# Designing a nanobody against a YlbF family regulator

The target is a YlbF family regulator from Verrucomicrobiaceae.

Target sequence: MTLLAEKSPVLEKTRELCAAIAGDARFVQLQKDVERFLEDDSARLMYQTVHERGEELHQKQHAGIKLAPSEIKEFESARDELLRNDVASAFLDAQGELEALQRTIAKYITTTLEIGRVPTEAELSDEGGCCGGGCGCSH

Starting nanobody, numbered sequentially: QVQLQESGGGLVQAGGSLRLSCAASGSYFRYYTMGWYRQAPGKQRELVAVISGGSTNYADSVKGRFTISRDNAKNTVYLQMDSLRPEDTAVYYCNAKFSFPPSIDYWGQGTQVTVSS

Computed backbone of the complex, before any changes:
Amino acid sequence: MTLLAEKSPVLEKTRELCAAIAGDARFVQLQKDVERFLEDDSARLMYQTVHERGEELHQKQHAGIKLAPSEIKEFESARDELLRNDVASAFLDAQGELEALQRTIAKYITTTLEIGRVPTEAELSDEGGCCGGGCGCSH
Amino acid sequence: QVQLQESGGGLVQAGGSLRLSCAASGSYFRYYTMGWYRQAPGKQRELVAVISGGSTNYADSVKGRFTISRDNAKNTVYLQMDSLRPEDTAVYYCNAKFSFPPSIDYWGQGTQVTVSS
Repeated sequence: MTLLAEKSPVLEKTRELCAAIAGDARFVQLQKDVERFLEDDSARLMYQTVHERGEELHQKQHAGIKLAPSEIKEFESARDELLRNDVASAFLDAQGELEALQRTIAKYITTTLEIGRVPTEAELSDEGGCCGGGCGCSH
Repeated sequence: QVQLQESGGGLVQAGGSLRLSCAASGSYFRYYTMGWYRQAPGKQRELVAVISGGSTNYADSVKGRFTISRDNAKNTVYLQMDSLRPEDTAVYYCNAKFSFPPSIDYWGQGTQVTVSS
């Protein structure tokens, strides 16, 4: 029997995890925020503009080309306009929360494979070194 | 315009600790992925740690010794460096980039960390 056998406990629990995500009311709301953005032509165009300009400037930086102050200022103006748009801001917040969920699940899996046991929340926190050291991580 | 200013570098003996700070100017700090990079003489700049929202990631060489954190109210990112080794000697740079969509990198001027044997 393998870890990925058709009736393996690992795959059954994985399907249960996906069902919990799909049924979560917060997840459903985040999907609605994404759908609203995809249907908003103005918000989508603002996002595309920032993405395209940002990618171009990023490639110049990677190539060692110094960016002109005017290029940076124009990009930052487009970014600020995007962030002031409520539909775009809600989409960006939803995207961040969905990515954080995905990264957290992946970290549980990766850490379990590394240490051979279920990690504690402290072992997964973004301040895990502090909590793992027994210091005062509390507020 | 995002401006980044590092502080907290210095000379420390092996096994010691330092805490680096990076103050960011500008609005919308919560939408940025923040990171620490380092560059030793004659070597390429390398990632040390990155924090995006609540997620952190570390270079293998510093896992368990370094901790990245952020304080969004103060627009500041930190690097706690424990159990320092001479190999950690480098200029440490703060980095910021817009998380979504990805964009240009903003860099600080760097702070020197020197670990004596």

Every structure and outcome here comes from computation, not experiment.

## Y31L, F100G and I104T

Do these swaps improve binding?

Prediction: No, they make it far worse, and no reliable pose emerges. In the starting baseline, binder Tyr31 touches target Leu83 and Leu92 and hydrogen-bonds to Asp93. Binder Phe100 rests on target Gln95 and Glu99, and binder Ile104 on target Leu57, Leu67, Ile72 and Phe75. Shrinking all three probably sacrifices too much buried surface.

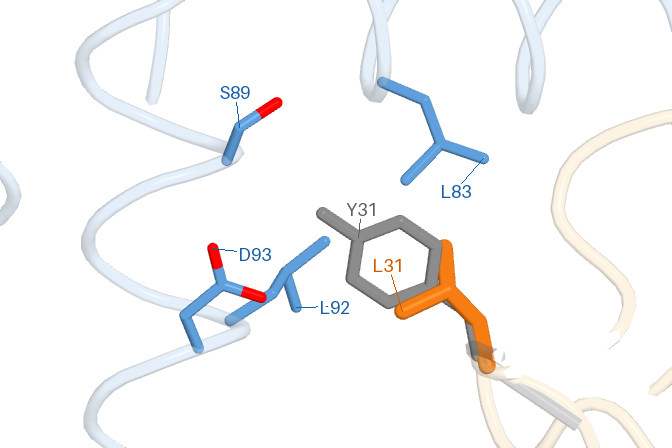
Y31L overlaid on the baseline pose near target Leu83, Leu92 and Asp93, with the old side chain gray, the new orange and target residues blue. The close-ups each come from a single predicted structure, whose polar contacts are dashed; the discussion ignores those that don't recur across predictions.

## Y32E and S103R

Is this variant a better, worse or equivalent binder?

Prediction: Much worse, with no dependable placement. Binder Tyr32 hydrogen-bonds to target Arg79, and binder Ser103 lies against target Phe75. Glutamate could in principle pair with Arg79, but may fall short, while arginine may crowd Phe75.

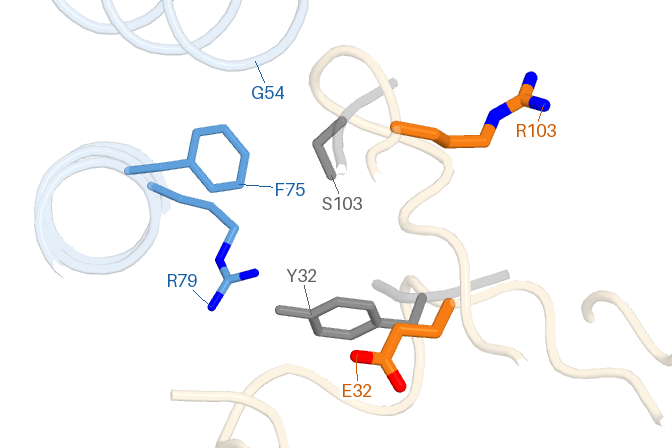
Y32E and S103R near target Phe75 and Arg79.

## Y28V, Y31N and D105L

Would these swaps be an upgrade?

Prediction: No, a steep downgrade, leaving the pose uncertain. Both CDR1 tyrosines cover target Leu83, which smaller residues may leave exposed. Binder Asp105 bonds to target Gln61 through the backbone, so the effect of leucine there is unclear.

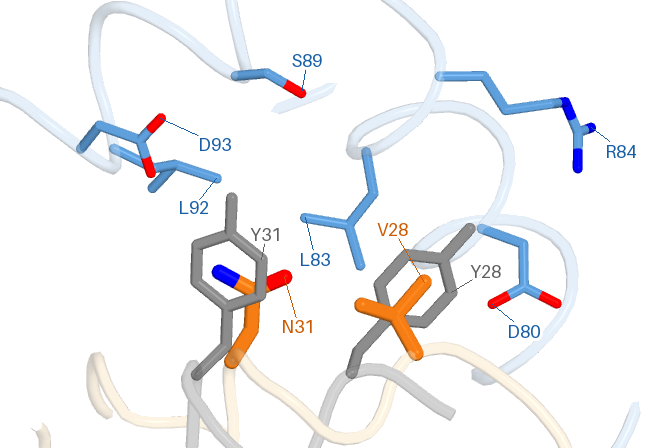
Y28V and Y31N near target Leu83, Leu92 and Asp93.

## Y28M and I104H

How does affinity change?

Prediction: It falls sharply, and the complex cannot be placed with confidence. Methionine removes the binder's ring from target Leu83. Polar histidine plausibly suits the greasy patch around target Leu57 and Phe75 less well than isoleucine.

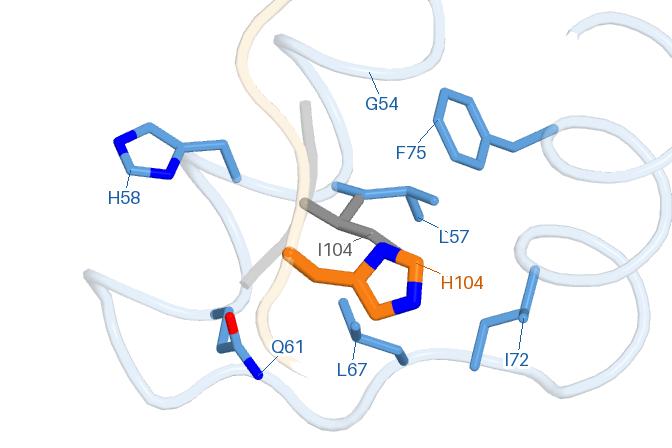
I104H near target Leu57, Leu67, Ile72 and Phe75.

## T56V, F98L and I104G

Is binding gained or reduced?

Prediction: Greatly reduced, without a trustworthy pose. Binder Thr56 touches target Asp126, and binder Phe98 sits against target Val50, Arg79 and Leu83. Glycine at 104 deletes a hydrophobic anchor and loosens CDR3, making it a likely, though unisolated, culprit.

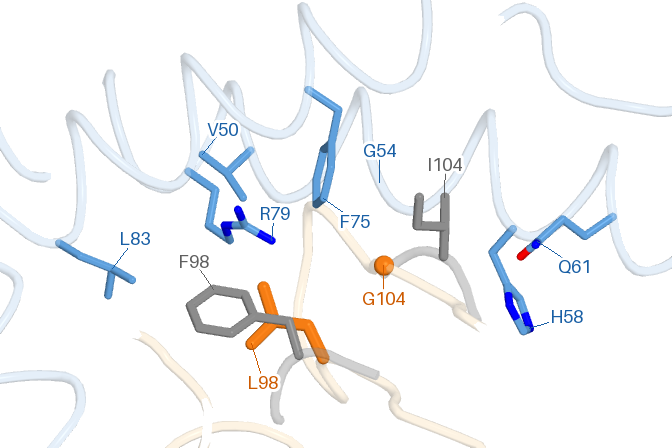
F98L and I104G overlaid on the baseline pose near target Val50, Phe75 and Arg79.

## G54L and F98W

What happens to target engagement?

Prediction: It probably weakens, and the pose is unresolved. Binder Gly54 only grazes target Asp126, but leucine may restrict the CDR2 turn. Tryptophan may be too bulky between target Val50, Arg79 and Leu83.

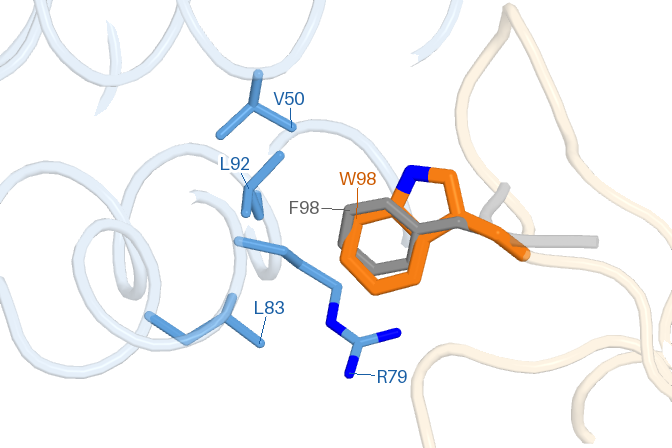
F98W near target Val50, Arg79 and Leu83.

## F100K and Y106R

Do these swaps improve binding?

Prediction: No, they make it worse. Binder Lys100 forms a salt bridge with target Glu99, and binder Arg106 forms one with target Glu76, replacing tyrosine's packing and hydrogen bond. The pose shifts, and binder Phe98 leaves target Val50. Exposed charge pairs compete with water and may not repay the lost ring contacts.

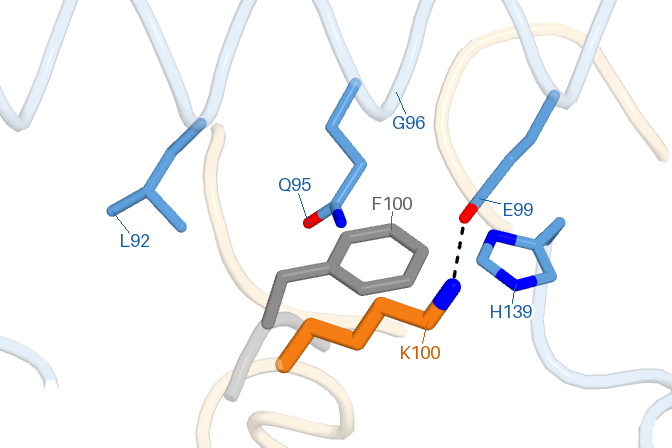
F100K near target Gln95 and Glu99.

## Y28I and R30Y

Is this variant better, worse or equivalent?

Prediction: Far worse, with no convincing pose. The binder gives up Tyr28's ring against target Leu83 and Arg30's salt bridge to target Asp93, which neutral tyrosine cannot reproduce. Either loss could matter.

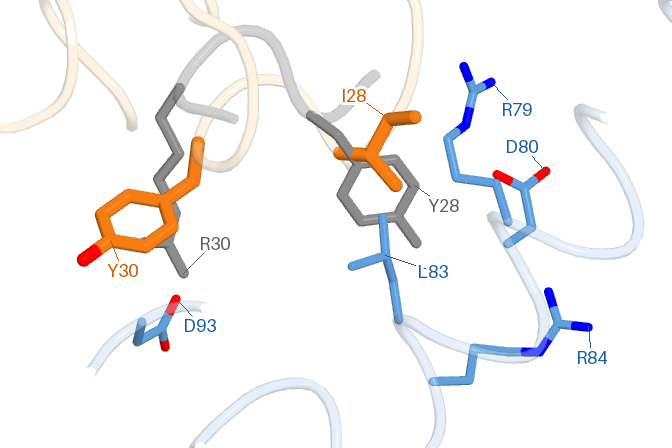
Y28I and R30Y near target Leu83 and Asp93.

## F100N and Y106V

Would this pair be an upgrade?

Prediction: No, more of a wash, so the baseline stays. Binder Asn100 trades ring packing for hydrogen bonds to target Tyr47 and Gln95, while binder Val106 loses hold of target Glu76. As the pose shifts, binder Pro101 and Pro102 reach target Leu82 and His51, respectively. Gains and losses appear to cancel.

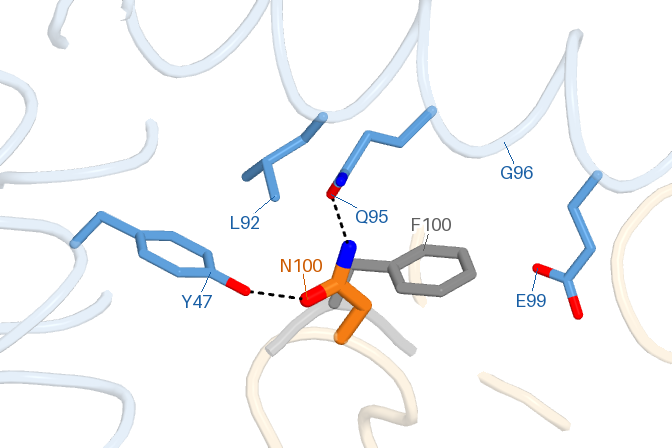
F100N near target Tyr47 and Gln95.

## N57D and F98L

How does affinity change?

Prediction: It rises, and both swaps enter the baseline. The contacts do not explain why. Binder position 57 has no stable partner before or after, and binder Leu98 only brushes target Val50 and Arg79, where phenylalanine packed. F98L is evidently tolerable when Ile104 and Thr56 remain.

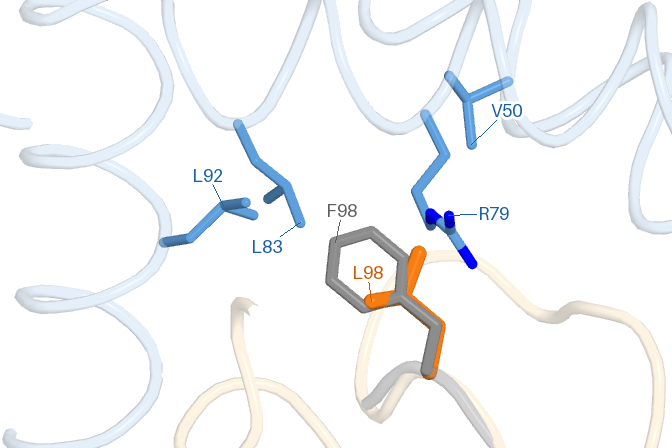
F98L near target Val50, Arg79 and Leu83.

## Y28T and S55D

Is binding gained or reduced?

Prediction: Reduced. Binder Thr28 still touches target Leu83, and binder Asp55 turns serine's hydrogen bond with target Arg103 into a salt bridge. However, the pose moves, separating binder Ile104 from target Phe75 and binder Asp105 from target His58. Those losses may outweigh the charge pair.

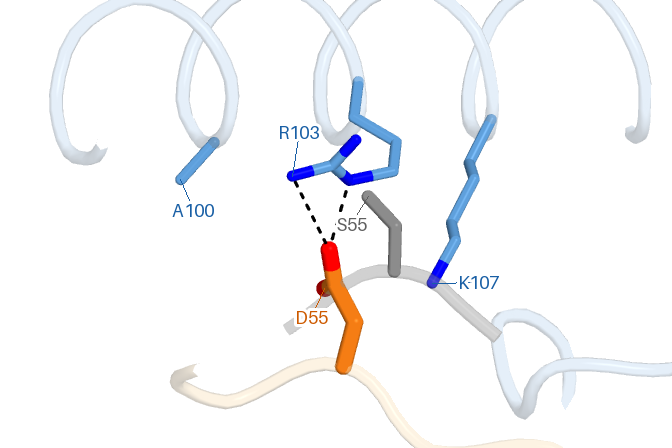
S55D near target Arg103 and Lys107.

## S55P and P101L

What happens to target engagement?

Prediction: It probably strengthens, and this variant becomes the baseline. Binder Pro55 gives up serine's hydrogen bond but packs against target Ala100 and Arg103. Binder Leu101 keeps proline's partners, target Tyr47, Val50 and His51. In the shifted pose, binder Phe100 gains a backbone hydrogen bond to target Tyr47 and contact with Gly96, though binder Ser103 leaves target Phe75. A stiffer CDR2 and a more adaptable CDR3 could both contribute.

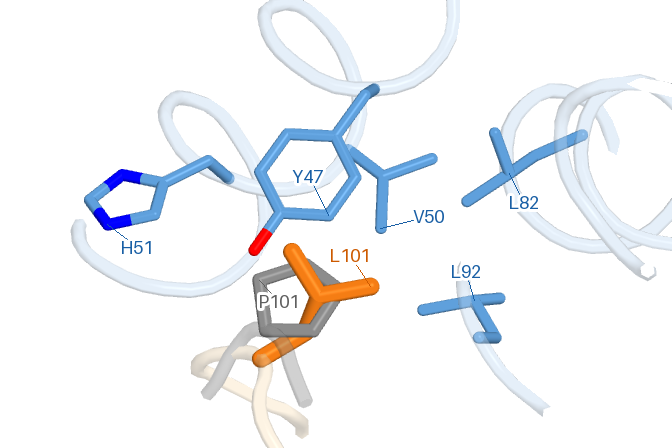
P101L near target Tyr47, Val50 and His51.

## Y31F and L98W

Do these swaps improve binding?

Prediction: No, they make it far worse. Binder Phe31 keeps tyrosine's packing but lacks the hydroxyl that bonds to target Asp93. Binder Trp98 extends from target Arg79 to Leu82 and Leu83, yet binder Phe100 loses its backbone bond to target Tyr47. The missing hydroxyl, crowding by tryptophan, or both may be responsible.

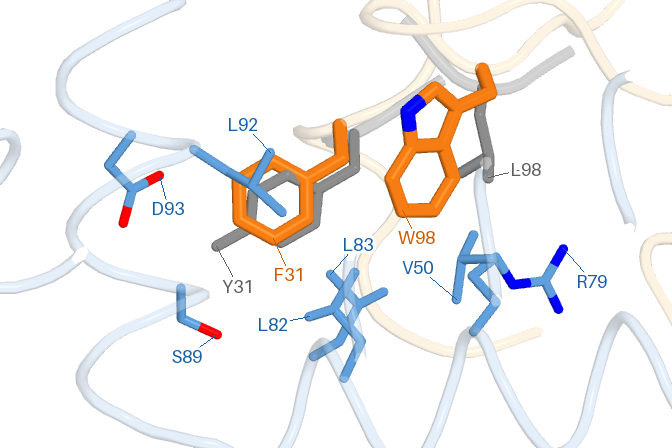
Y31F and L98W near target Arg79, Leu83 and Asp93.

## F100M, I104V and D105K

Is this variant better, worse or equivalent?

Prediction: Worse. Binder Met100 retains target Gln95 and Glu99 but loses Gly96 and the bond to Tyr47. Binder Val104 exchanges target Ile72 for Gln61. Binder Lys105 keeps the backbone bond to target Gln61 but trades a hydrogen bond to His62 for one to Ser138's backbone. CDR3 seems to fit less snugly, with binder Leu101 also leaving target Val50.

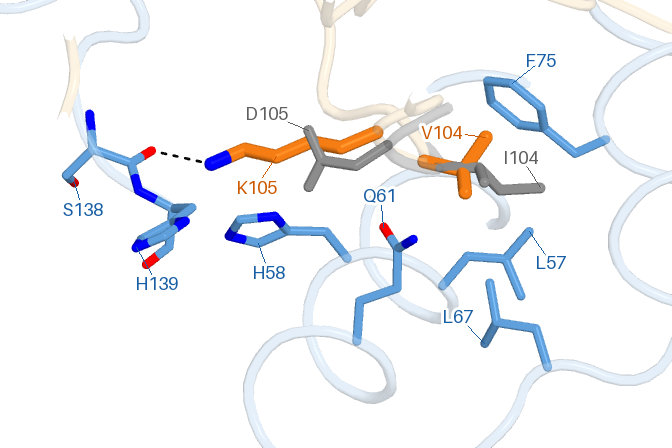
I104V and D105K near target Leu57, Gln61, Phe75 and Ser138.

## T56S, F100H and I104P

Would these swaps be an upgrade?

Prediction: Yes, and all three are carried forward. Binder His100 preserves phenylalanine's contacts and adds a hydrogen bond to target Glu99. Binder Pro104 keeps target Leu57 and Phe75 but releases Leu67 and Ile72, perhaps compensating by stiffening the loop. Binder Ser56 loses threonine's backbone bond to target Arg103, while binder Gly53 gains one. Histidine's polar ring is an attractive explanation, but no swap is tested alone.

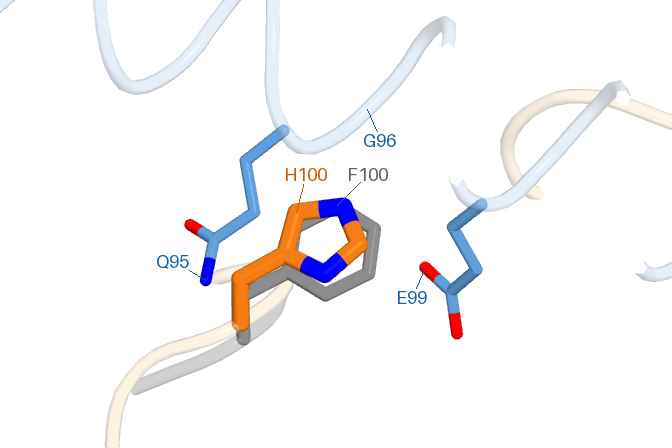
F100H near target Gln95, Gly96 and Glu99.

## The final design

The best design combines S55P, T56S, N57D, F98L, F100H, P101L and I104P. It is predicted to bind far better than the start, with a confidently modelled interface.

Final sequence: QVQLQESGGGLVQAGGSLRLSCAASGSYFRYYTMGWYRQAPGKQRELVAVISGGPSDYADSVKGRFTISRDNAKNTVYLQMDSLRPEDTAVYYCNAKLSHLPSPDYWGQGTQVTVSS

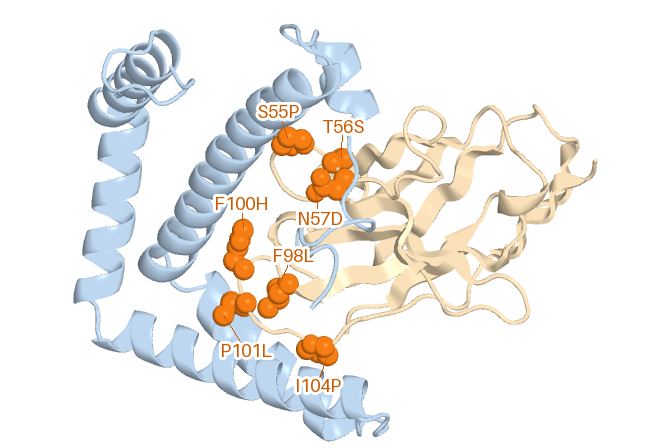
The final complex, with the target pale blue, the binder pale orange and changed side chains as orange spheres.

## What this target wants

The predictions favor keeping CDR1 intact: binder Tyr28 and Tyr31 over target Leu83, Arg30 and Tyr31 bonded to target Asp93, and Tyr32 against target Arg79. Every variant altering these residues fares worse, though always alongside another swap.

In CDR3, they favor leucine at 98 beside target Arg79, a ring able to hydrogen-bond to target Glu99 at 100, and leucine at 101 against target Tyr47, Val50 and His51. Position 104 suits a nonpolar residue, proline or isoleucine, on target Leu57 and Phe75. The backbone at 105 holds target Gln61, and binder Tyr106 meets target Glu76, although one variant does without it at little net cost.

CDR2 gathers around target Arg103, which in the final model packs against binder Pro55 and forms a salt bridge with binder Asp57.

The predictions argue against tryptophan at 98, glycine or polar residues at 104, and trading rings for new salt bridges. These preferences are inferred from combined swaps, and added contacts help little if the loops lose their fit elsewhere.